# Tuning a minibinder against a Priestia DUF6941 family protein

The target is a DUF6941 family protein from Priestia, possibly a single domain of it.

Target sequence: MAKISSIIVSEDTFNNENEMIIKNPYTIITPYAVPGNFSFVLTFSMIELQPGTSYSLEINIQNPHGENIREPGIIDFDYQPSPEEKTRSRDSASLSLNFKNVVFKEEGLHTFYVELKGHNRKELEIPVFSLVQ

Starting binder sequence: MRVRRRFAIVPDPDSDGPARIEDLDTGEVREVEFIEEDGDEWAEFVIDVDDDDVDSVEVVIEVNGPDGENDEYNLTFGPPRRLVLRVRRPRRRR

This is the structural model for those sequences.
Amino acid sequence: MAKISSIIVSEDTFNNENEMIIKNPYTIITPYAVPGNFSFVLTFSMIELQPGTSYSLEINIQNPHGENIREPGIIDFDYQPSPEEKTRSRDSASLSLNFKNVVFKEEGLHTFYVELKGHNRKELEIPVFSLVQ
Amino acid sequence: MRVRRRFAIVPDPDSDGPARIEDLDTGEVREVEFIEEDGDEWAEFVIDVDDDDVDSVEVVIEVNGPDGENDEYNLTFGPPRRLVLRVRRPRRRR
Repeated sequence: MAKISSIIVSEDTFNNENEMIIKNPYTIITPYAVPGNFSFVLTFSMIELQPGTSYSLEINIQNPHGENIREPGIIDFDYQPSPEEKTRSRDSASLSLNFKNVVFKEEGLHTFYVELKGHNRKELEIPVFSLVQ
Repeated sequence: MRVRRRFAIVPDPDSDGPARIEDLDTGEVREVEFIEEDGDEWAEFVIDVDDDDVDSVEVVIEVNGPDGENDEYNLTFGPPRRLVLRVRRPRRRR
């Protein structure tokens, strides 16, 4: 059964040949000021994807009060293996989402989430505090 | 590493026109009309890679956020796939 297997928030994520490189996983997010902007990459993976099945992802960030800080990101997809690769019944994928200049209006513990609707949801808690005091 | 196919999808939030998908290796551009479903508009992209030398398919989707931010989604799938992506028309900027 398909599911989200991992979630990471970092400074950057890029591919080098057949390797995914995750640079500087964040344990804290420090905009210059709060309210203020911060850019990051959310990287996650999915496993046990089935050919010919439609999937829907919801991505967002919740403030310390459990409220979404922006409109949810929604990605719908389905796929089939090429005719030459039809022997696998299950597959996997990785996604990296570049978020640029996200506005953080509050300090405190935020929750980044990815939900594979009808399957599962993964969350990552990261504190947000202004760089300047 | 063998071959990675790359595509870019650019939905235009400031236009009533179609979405576009570009094959970044060939420069070919296709336009796809949005279709209304359940109060939203969706553009459906079929990406079909039939070269058995291809290791992965990367799709870059430019998405405008509600505060005028430009998000970029990079989807990487393993060996060649027929991929159907549905992209929602972004909301108008304020």

Every structure and binding outcome here is a computed prediction, and none comes from an assay.

## 1. N70D + P80A

The binder's Asn70, in strand 7, grazes target Asn98 and Lys100, while its loop residue Pro80 brushes target Pro81 and Ser82. Predicted binding improves, and this variant becomes the parent, the design that further swaps build on.

Asp70 forms a backbone hydrogen bond with target Lys100, and Ala80 settles against target Tyr79. Longer strand pairing or a more relaxed loop could explain the gain, but neither swap is tested alone.

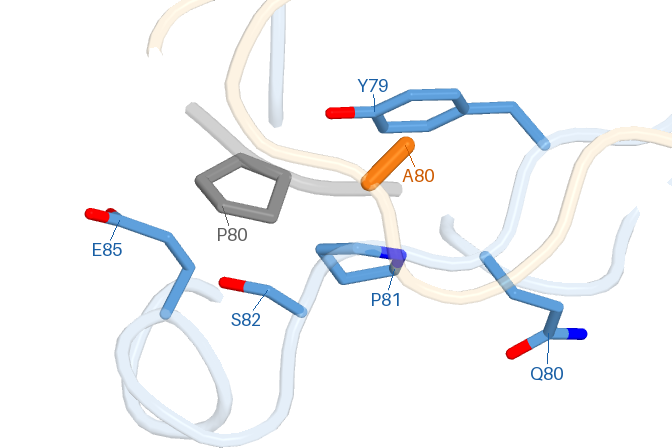
P80A near target Tyr79, Gln80, Pro81, Ser82 and Glu85, with the old side chain gray, the new one orange and target residues blue. In every panel, a dashed line is a polar contact in that particular model; the discussion ignores those that don't recur across predictions.

## 2. T76H + R86L

Binder Thr76, in strand 7, pairs its backbone with target Ser94. Arg86, in strand 8, pairs with and rests against target Asp76. The variant falls far behind in the prediction, and the parent stays.

No reliable bound arrangement emerges. Leucine cannot complement an aspartate's charge, and histidine may suit the strand less well than threonine, so either could be responsible.

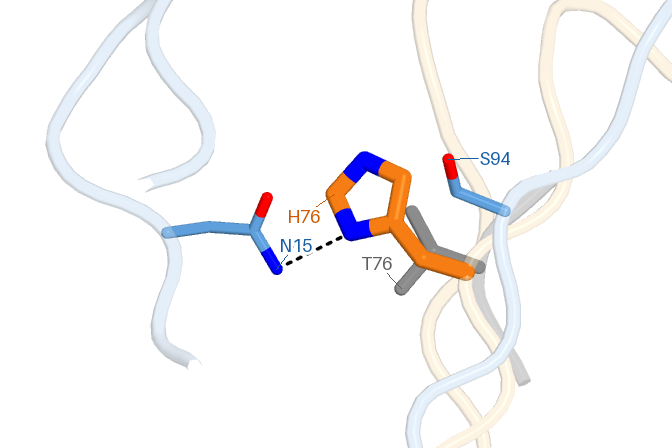
T76H beside target Asn15 and Ser94.

## 3. M1E

Met1, at the binder's tip, has no lasting contact with the target. Computed binding is essentially unchanged, so the parent is kept.

Glu1 finds no partner either, which probably explains why the added charge matters little.

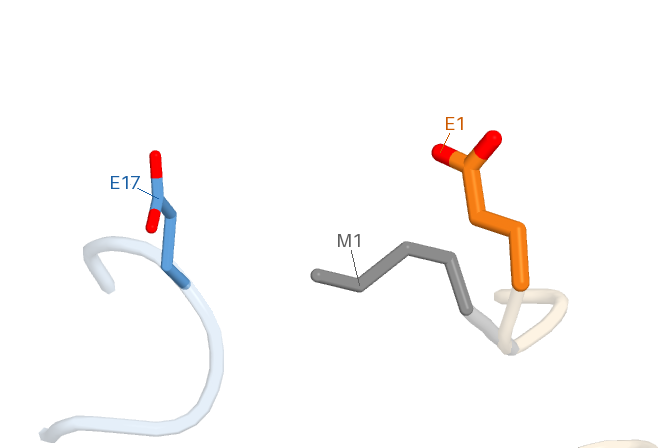
M1E with target Glu17.

## 4. Y73F + R82Y

In strand 7, binder Tyr73 lies against target Ile75 and Leu97. In strand 8, Arg82 meets target Gln80 through both backbone pairing and packing. This variant is a poorer predicted binder and is dropped.

Phe73 keeps its hydrophobic partners and adds target Gly73 and Phe99. Tyr82, however, hardly reaches Gln80, and neighboring binder Arg81 also loses its pairing there. The loosened start of strand 8 is the likelier cause.

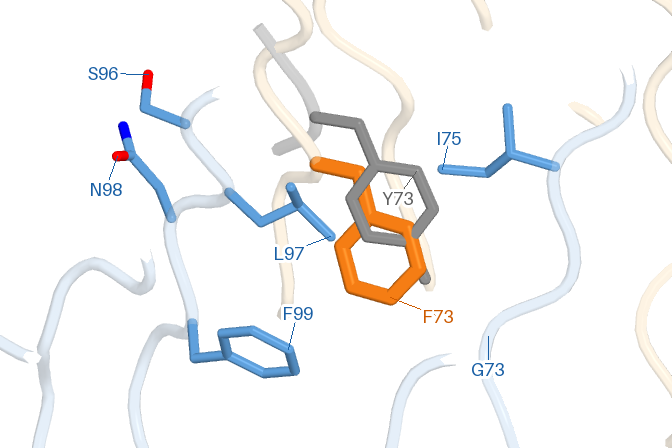
Y73F among target Gly73, Ile75, Ser96, Leu97, Asn98 and Phe99.

## 5. Y73F + N74P

Binder Tyr73 covers target Ile75 and Leu97, and the adjacent Asn74 pairs its backbone with target Ser96. By the model, the variant is much less likely to bind, and it is discarded.

The binder has no dependable placement. Since Phe73 sat at the interface in variant 4, suspicion falls on proline, which lacks the amide hydrogen used in strand pairing.

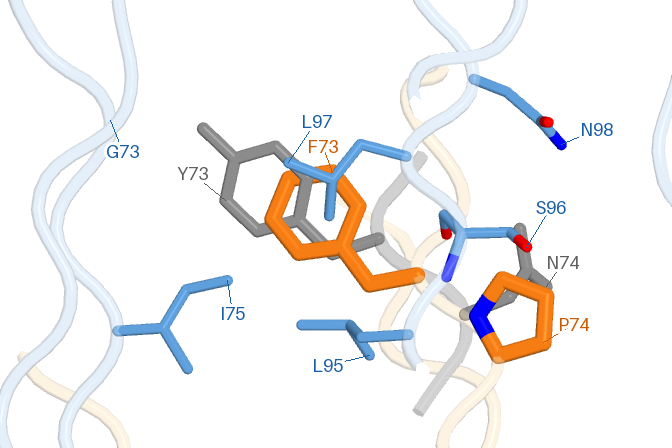
Y73F + N74P near target Gly73, Ile75, Leu95, Ser96, Leu97 and Asn98.

## 6. G68P

Gly68, in the binder loop before strand 7, hydrogen-bonds through its backbone to target Asn101. Computed binding goes down, and the parent remains.

Pro68 loses that bond, and binder Glu69 lets go of target Val102 and Val103. The turn may need a shape that glycine allows and proline's ring forbids.

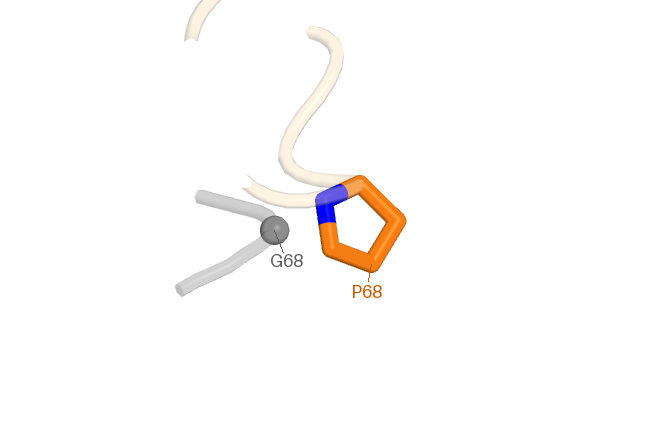
G68P, with no target residue close enough to be drawn.

## 7. E69V + A80G

Binder Glu69, in strand 7, leans on target Val102 and Val103 and hydrogen-bonds to the latter's backbone. Binder Ala80 touches target Tyr79. Predicted binding is sharply reduced, so neither swap is kept.

The model cannot settle on a complex. Valine has no polar tip for hydrogen bonding, while glycine removes a methyl group and loosens the loop. Both could contribute.

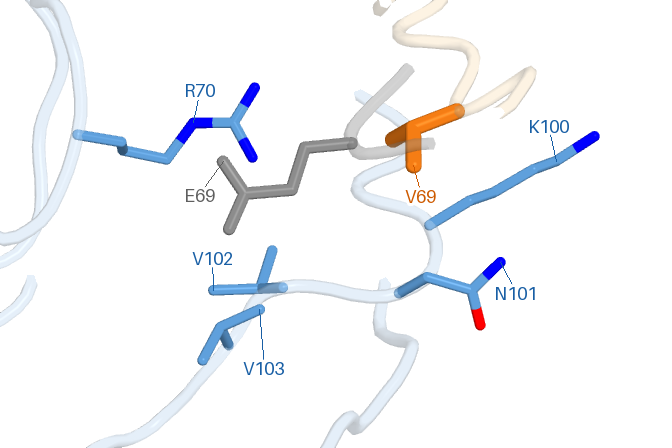
E69V near target Arg70, Lys100, Asn101, Val102 and Val103.

## 8. G78P

Gly78, in the binder loop between strands 7 and 8, only skims target Tyr79. The variant comes out far ahead in the prediction and becomes the parent.

Pro78 nestles against target Tyr79 and Asp91, and the backbone of binder Pro79 gains a hydrogen bond to target Arg88. The ring probably both fills space and holds the turn in a fitting shape. Compare variant 6: the same chemical change has opposite predicted effects in different loops.

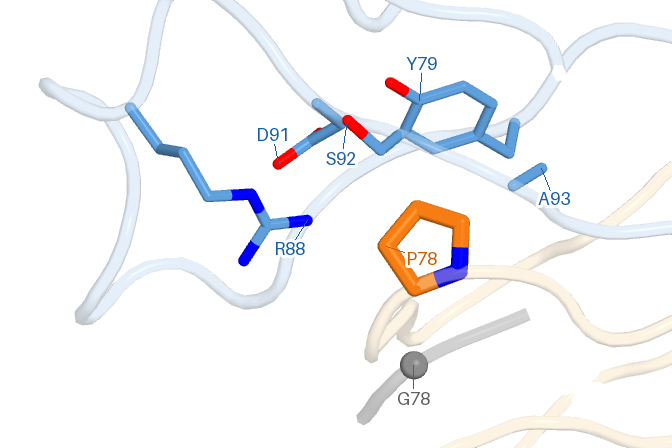
G78P among target Tyr79, Arg88, Asp91, Ser92 and Ala93.

## 9. L83R + R88Y

Both positions lie in binder strand 8. Leu83 lightly contacts target Asp78 and Tyr79. Arg88 forms a salt bridge with target Glu71, hydrogen-bonds to the Pro72 backbone and lies along Ile74. This is a much poorer predicted binder, and it is set aside.

No trustworthy complex is available to inspect. Arg83 may bring charge into a hydrophobic spot, while tyrosine cannot reproduce Arg88's salt bridge.

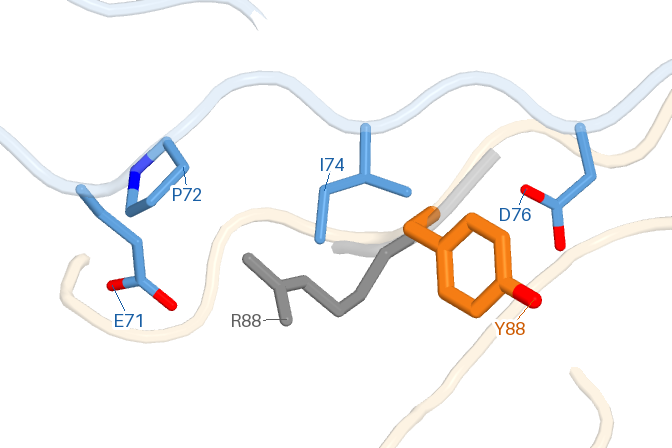
R88Y laid onto the parent's pose, near target Glu71, Pro72, Ile74 and Asp76.

## 10. L83V + R86K

Binder Leu83 again starts with only light contact to target Asp78 and Tyr79, while Arg86 has backbone pairing and a salt bridge with target Asp76. Predicted binding holds about level, and the parent stays.

Val83 makes similarly faint contact, and Lys86 keeps the pairing without the salt bridge. Preserving hydrophobic character at 83 and positive charge at 86 appears sufficient.

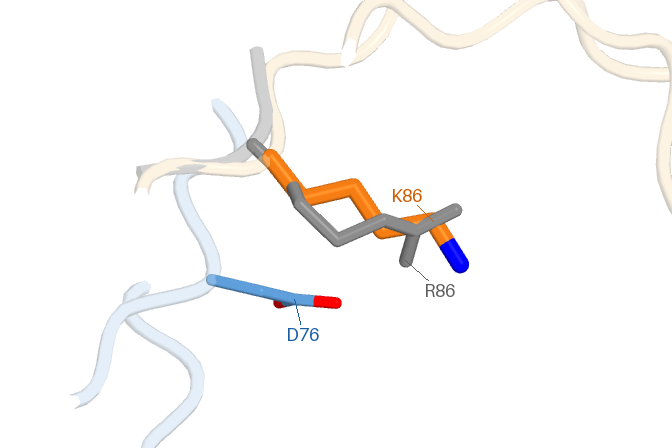
R86K beside target Asp76.

## 11. R81M + R92Q

Arg81 opens binder strand 8, pairing with target Gln80 and resting on Pro83. Arg92, in the binder's tail, has no persistent partner. Computed binding drops steeply, and the variant is rejected.

Met81 touches target Ser82 instead and loses the pairing, while Gln92 stays unengaged. That lost anchor is a plausible cause, although both swaps also remove positive charge facing an acidic target.

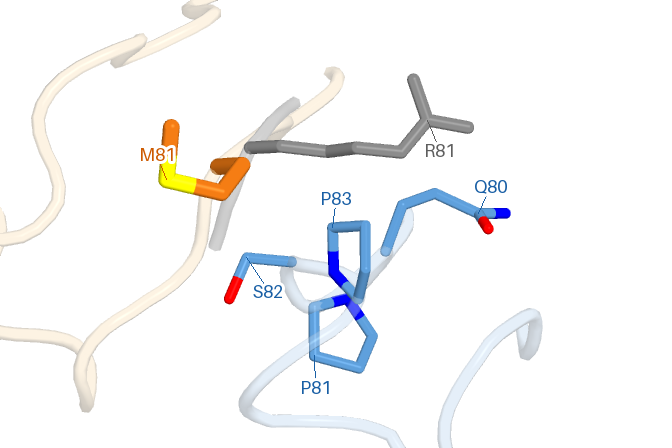
R81M near target Gln80, Pro81, Ser82 and Pro83.

## 12. E69Q + E72M

In this parent, binder Glu69 only brushes the target from Lys100 to Val103. Glu72, also in strand 7, bonds to target Asn98 through both backbone and side chain. The variant is more likely to bind, by the model, and takes over as parent.

Gln69 remains peripheral, and Met72 keeps just the backbone pairing. Elsewhere, binder Leu85 regains target Phe77, and binder Arg91 regains a salt bridge with target Glu71. The swapped residues' contacts do not explain the gain, though shedding negative charge may help.

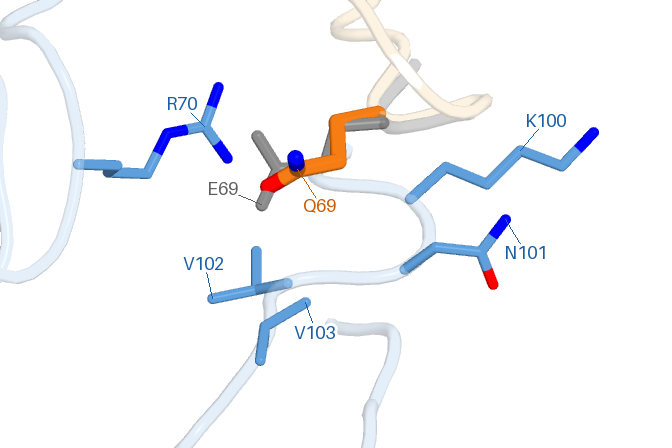
E69Q near target Arg70, Lys100, Asn101, Val102 and Val103.

## 13. N74D + P79A

Binder Asn74 pairs with target Ser96. Pro79, in the binder's loop, touches target Glu85 and accepts a backbone hydrogen bond from target Arg88. Predicted binding is greatly reduced, leaving the parent in place.

Asp74 still pairs, and Ala79 keeps the hydrogen bond but loses Glu85. The salt bridge from binder Arg86 to target Asp76 also disappears. A floppier turn or the extra negative charge could be responsible.

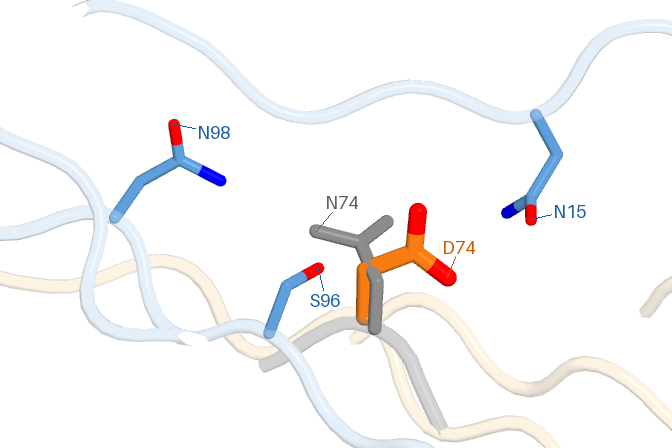
N74D near target Asn15, Ser96 and Asn98.

## 14. T76I

Thr76, toward the end of binder strand 7, is backbone-paired with target Ser94. The variant comes out behind in the prediction and is not retained.

Ile76 preserves the pairing and even adds contact with target Asn15, so an extra contact does not guarantee a gain. These polar surroundings may prefer a small hydroxyl-bearing side chain to a larger, oily one.

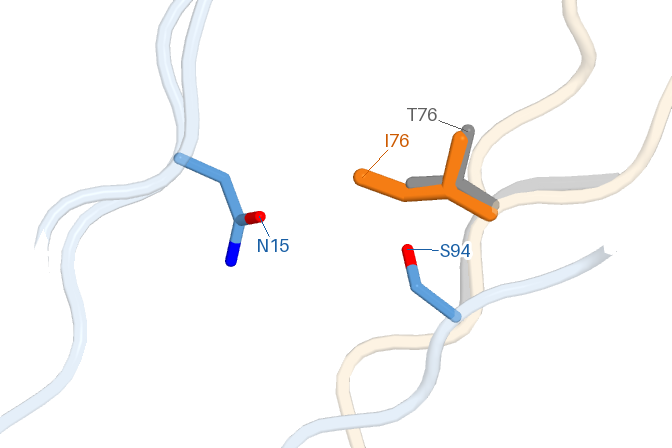
T76I beside target Asn15 and Ser94.

## 15. G68S + V84A

The backbone of binder Gly68 bonds to target Asn101, and Val84, in strand 8, pairs with target Asp78. The model finds this variant far less likely to bind, so the parent stands.

Ser68 loses the Asn101 bond, as proline did, again suggesting that the turn needs glycine. Ala84 stays paired, but alanine favors strands less than valine and may add to the loss.

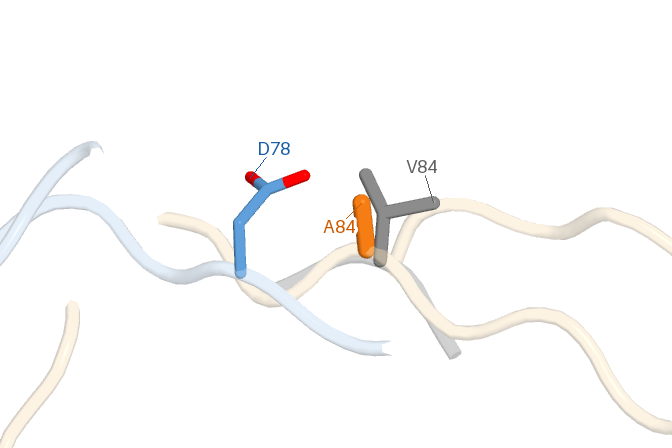
V84A beside target Asp78.

## 16. N64P + T76I

Asn64, in binder strand 6, makes no regular target contact, while Thr76 pairs with target Ser94. Computed binding goes down, and both swaps are dropped.

Pro64 stays clear of the target, and Ile76 again reaches target Asn15. T76I alone gave a comparable setback, so it could account for this one.

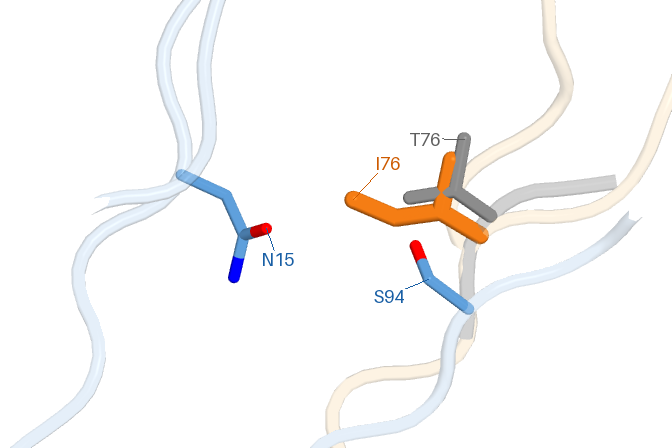
T76I, here accompanied by N64P, near target Asn15 and Ser94.

## 17. Q69E + R88Y

Binder Gln69 skims the target from Lys100 to Val103. Binder Arg88 hydrogen-bonds to the backbone of target Pro72, and pairs with and lies along Ile74. The result is a poorer predicted binder, and the parent is kept.

Glu69 only grazes target Arg70. Tyr88 touches target Ile74 and Asp76, hydrogen-bonding to the latter, but gives up both backbone links. Those losses or the more negative charge may be the cause. A complex still forms with Tyr88, hinting that L83R contributed to variant 9's larger fall, though the parents differ.

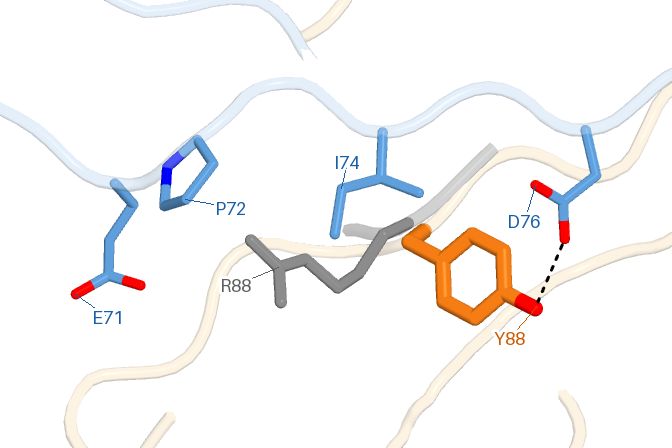
R88Y near target Glu71, Pro72, Ile74 and Asp76.

## 18. P11I + M72E

Binder Pro11 sits in a loop without sustained target contact, and Met72 pairs with target Asn98. Predicted binding barely moves, so the parent stays.

Ile11 remains unengaged, and Glu72 restores the side-chain hydrogen bond to Asn98. Position 72 seems tolerant, which points to E69Q as the likelier source of variant 12's gain without proving it.

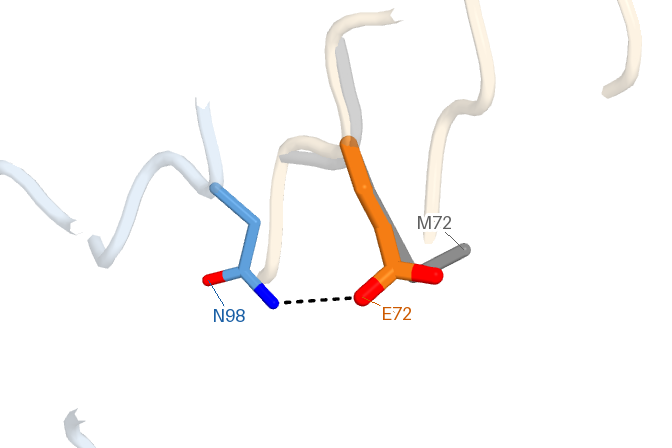
M72E beside target Asn98.

## The best design

Variant 12 is the best overall, carrying E69Q + N70D + E72M + G78P + P80A. It is a far better predicted binder than the start, and its interface is modelled with confidence.

Final binder sequence: MRVRRRFAIVPDPDSDGPARIEDLDTGEVREVEFIEEDGDEWAEFVIDVDDDDVDSVEVVIEVNGPDGQDDMYNLTFPPARRLVLRVRRPRRRR

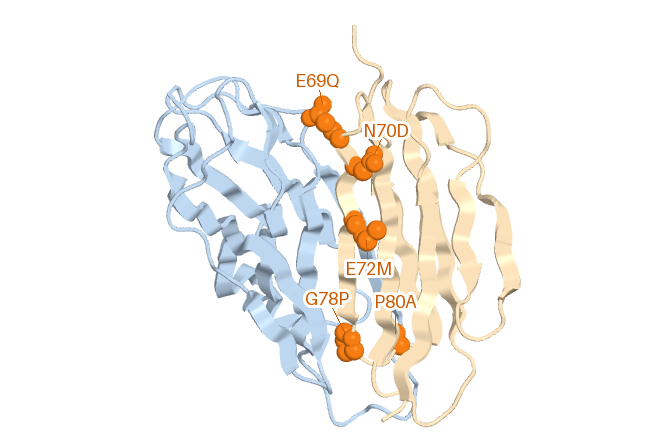
The whole final complex, with the target pale blue, the binder pale orange and side chains that differ from the start as orange spheres.

## What this target wants

The predictions favor two binder strands pairing with target strands. Binder positions 70, 72, 74 and 76 bond to the backbones of target Lys100, Asn98, Ser96 and Ser94. Positions 81 and 82 meet target Gln80, while 84, 86 and 88 meet Asp78, Asp76 and Ile74.

Hydrophobic side chains fill in between. Binder Tyr73 covers target Ile75 and Leu97, binder Leu75 meets target Leu95, and binder Phe77 and Leu85 meet target Phe77. Position 83 accepts leucine or valine beside target Tyr79.

The clearest single predicted gain is proline at binder 78, also against target Tyr79. The favored turn continues with Pro79 and Ala80, whereas the loop at 68 prefers glycine. The model also favors small, polar threonine at 76, arginine at 81, 82 and 88, arginine or lysine at 86, and probably neutral glutamine at 69. Position 72 takes methionine or glutamate.

The changes to avoid are proline in the paired strands, bulk at 76, charge at 83 and removal of strand 8's positive charges. Apart from T76I, these warnings rest on combined swaps and are less certain.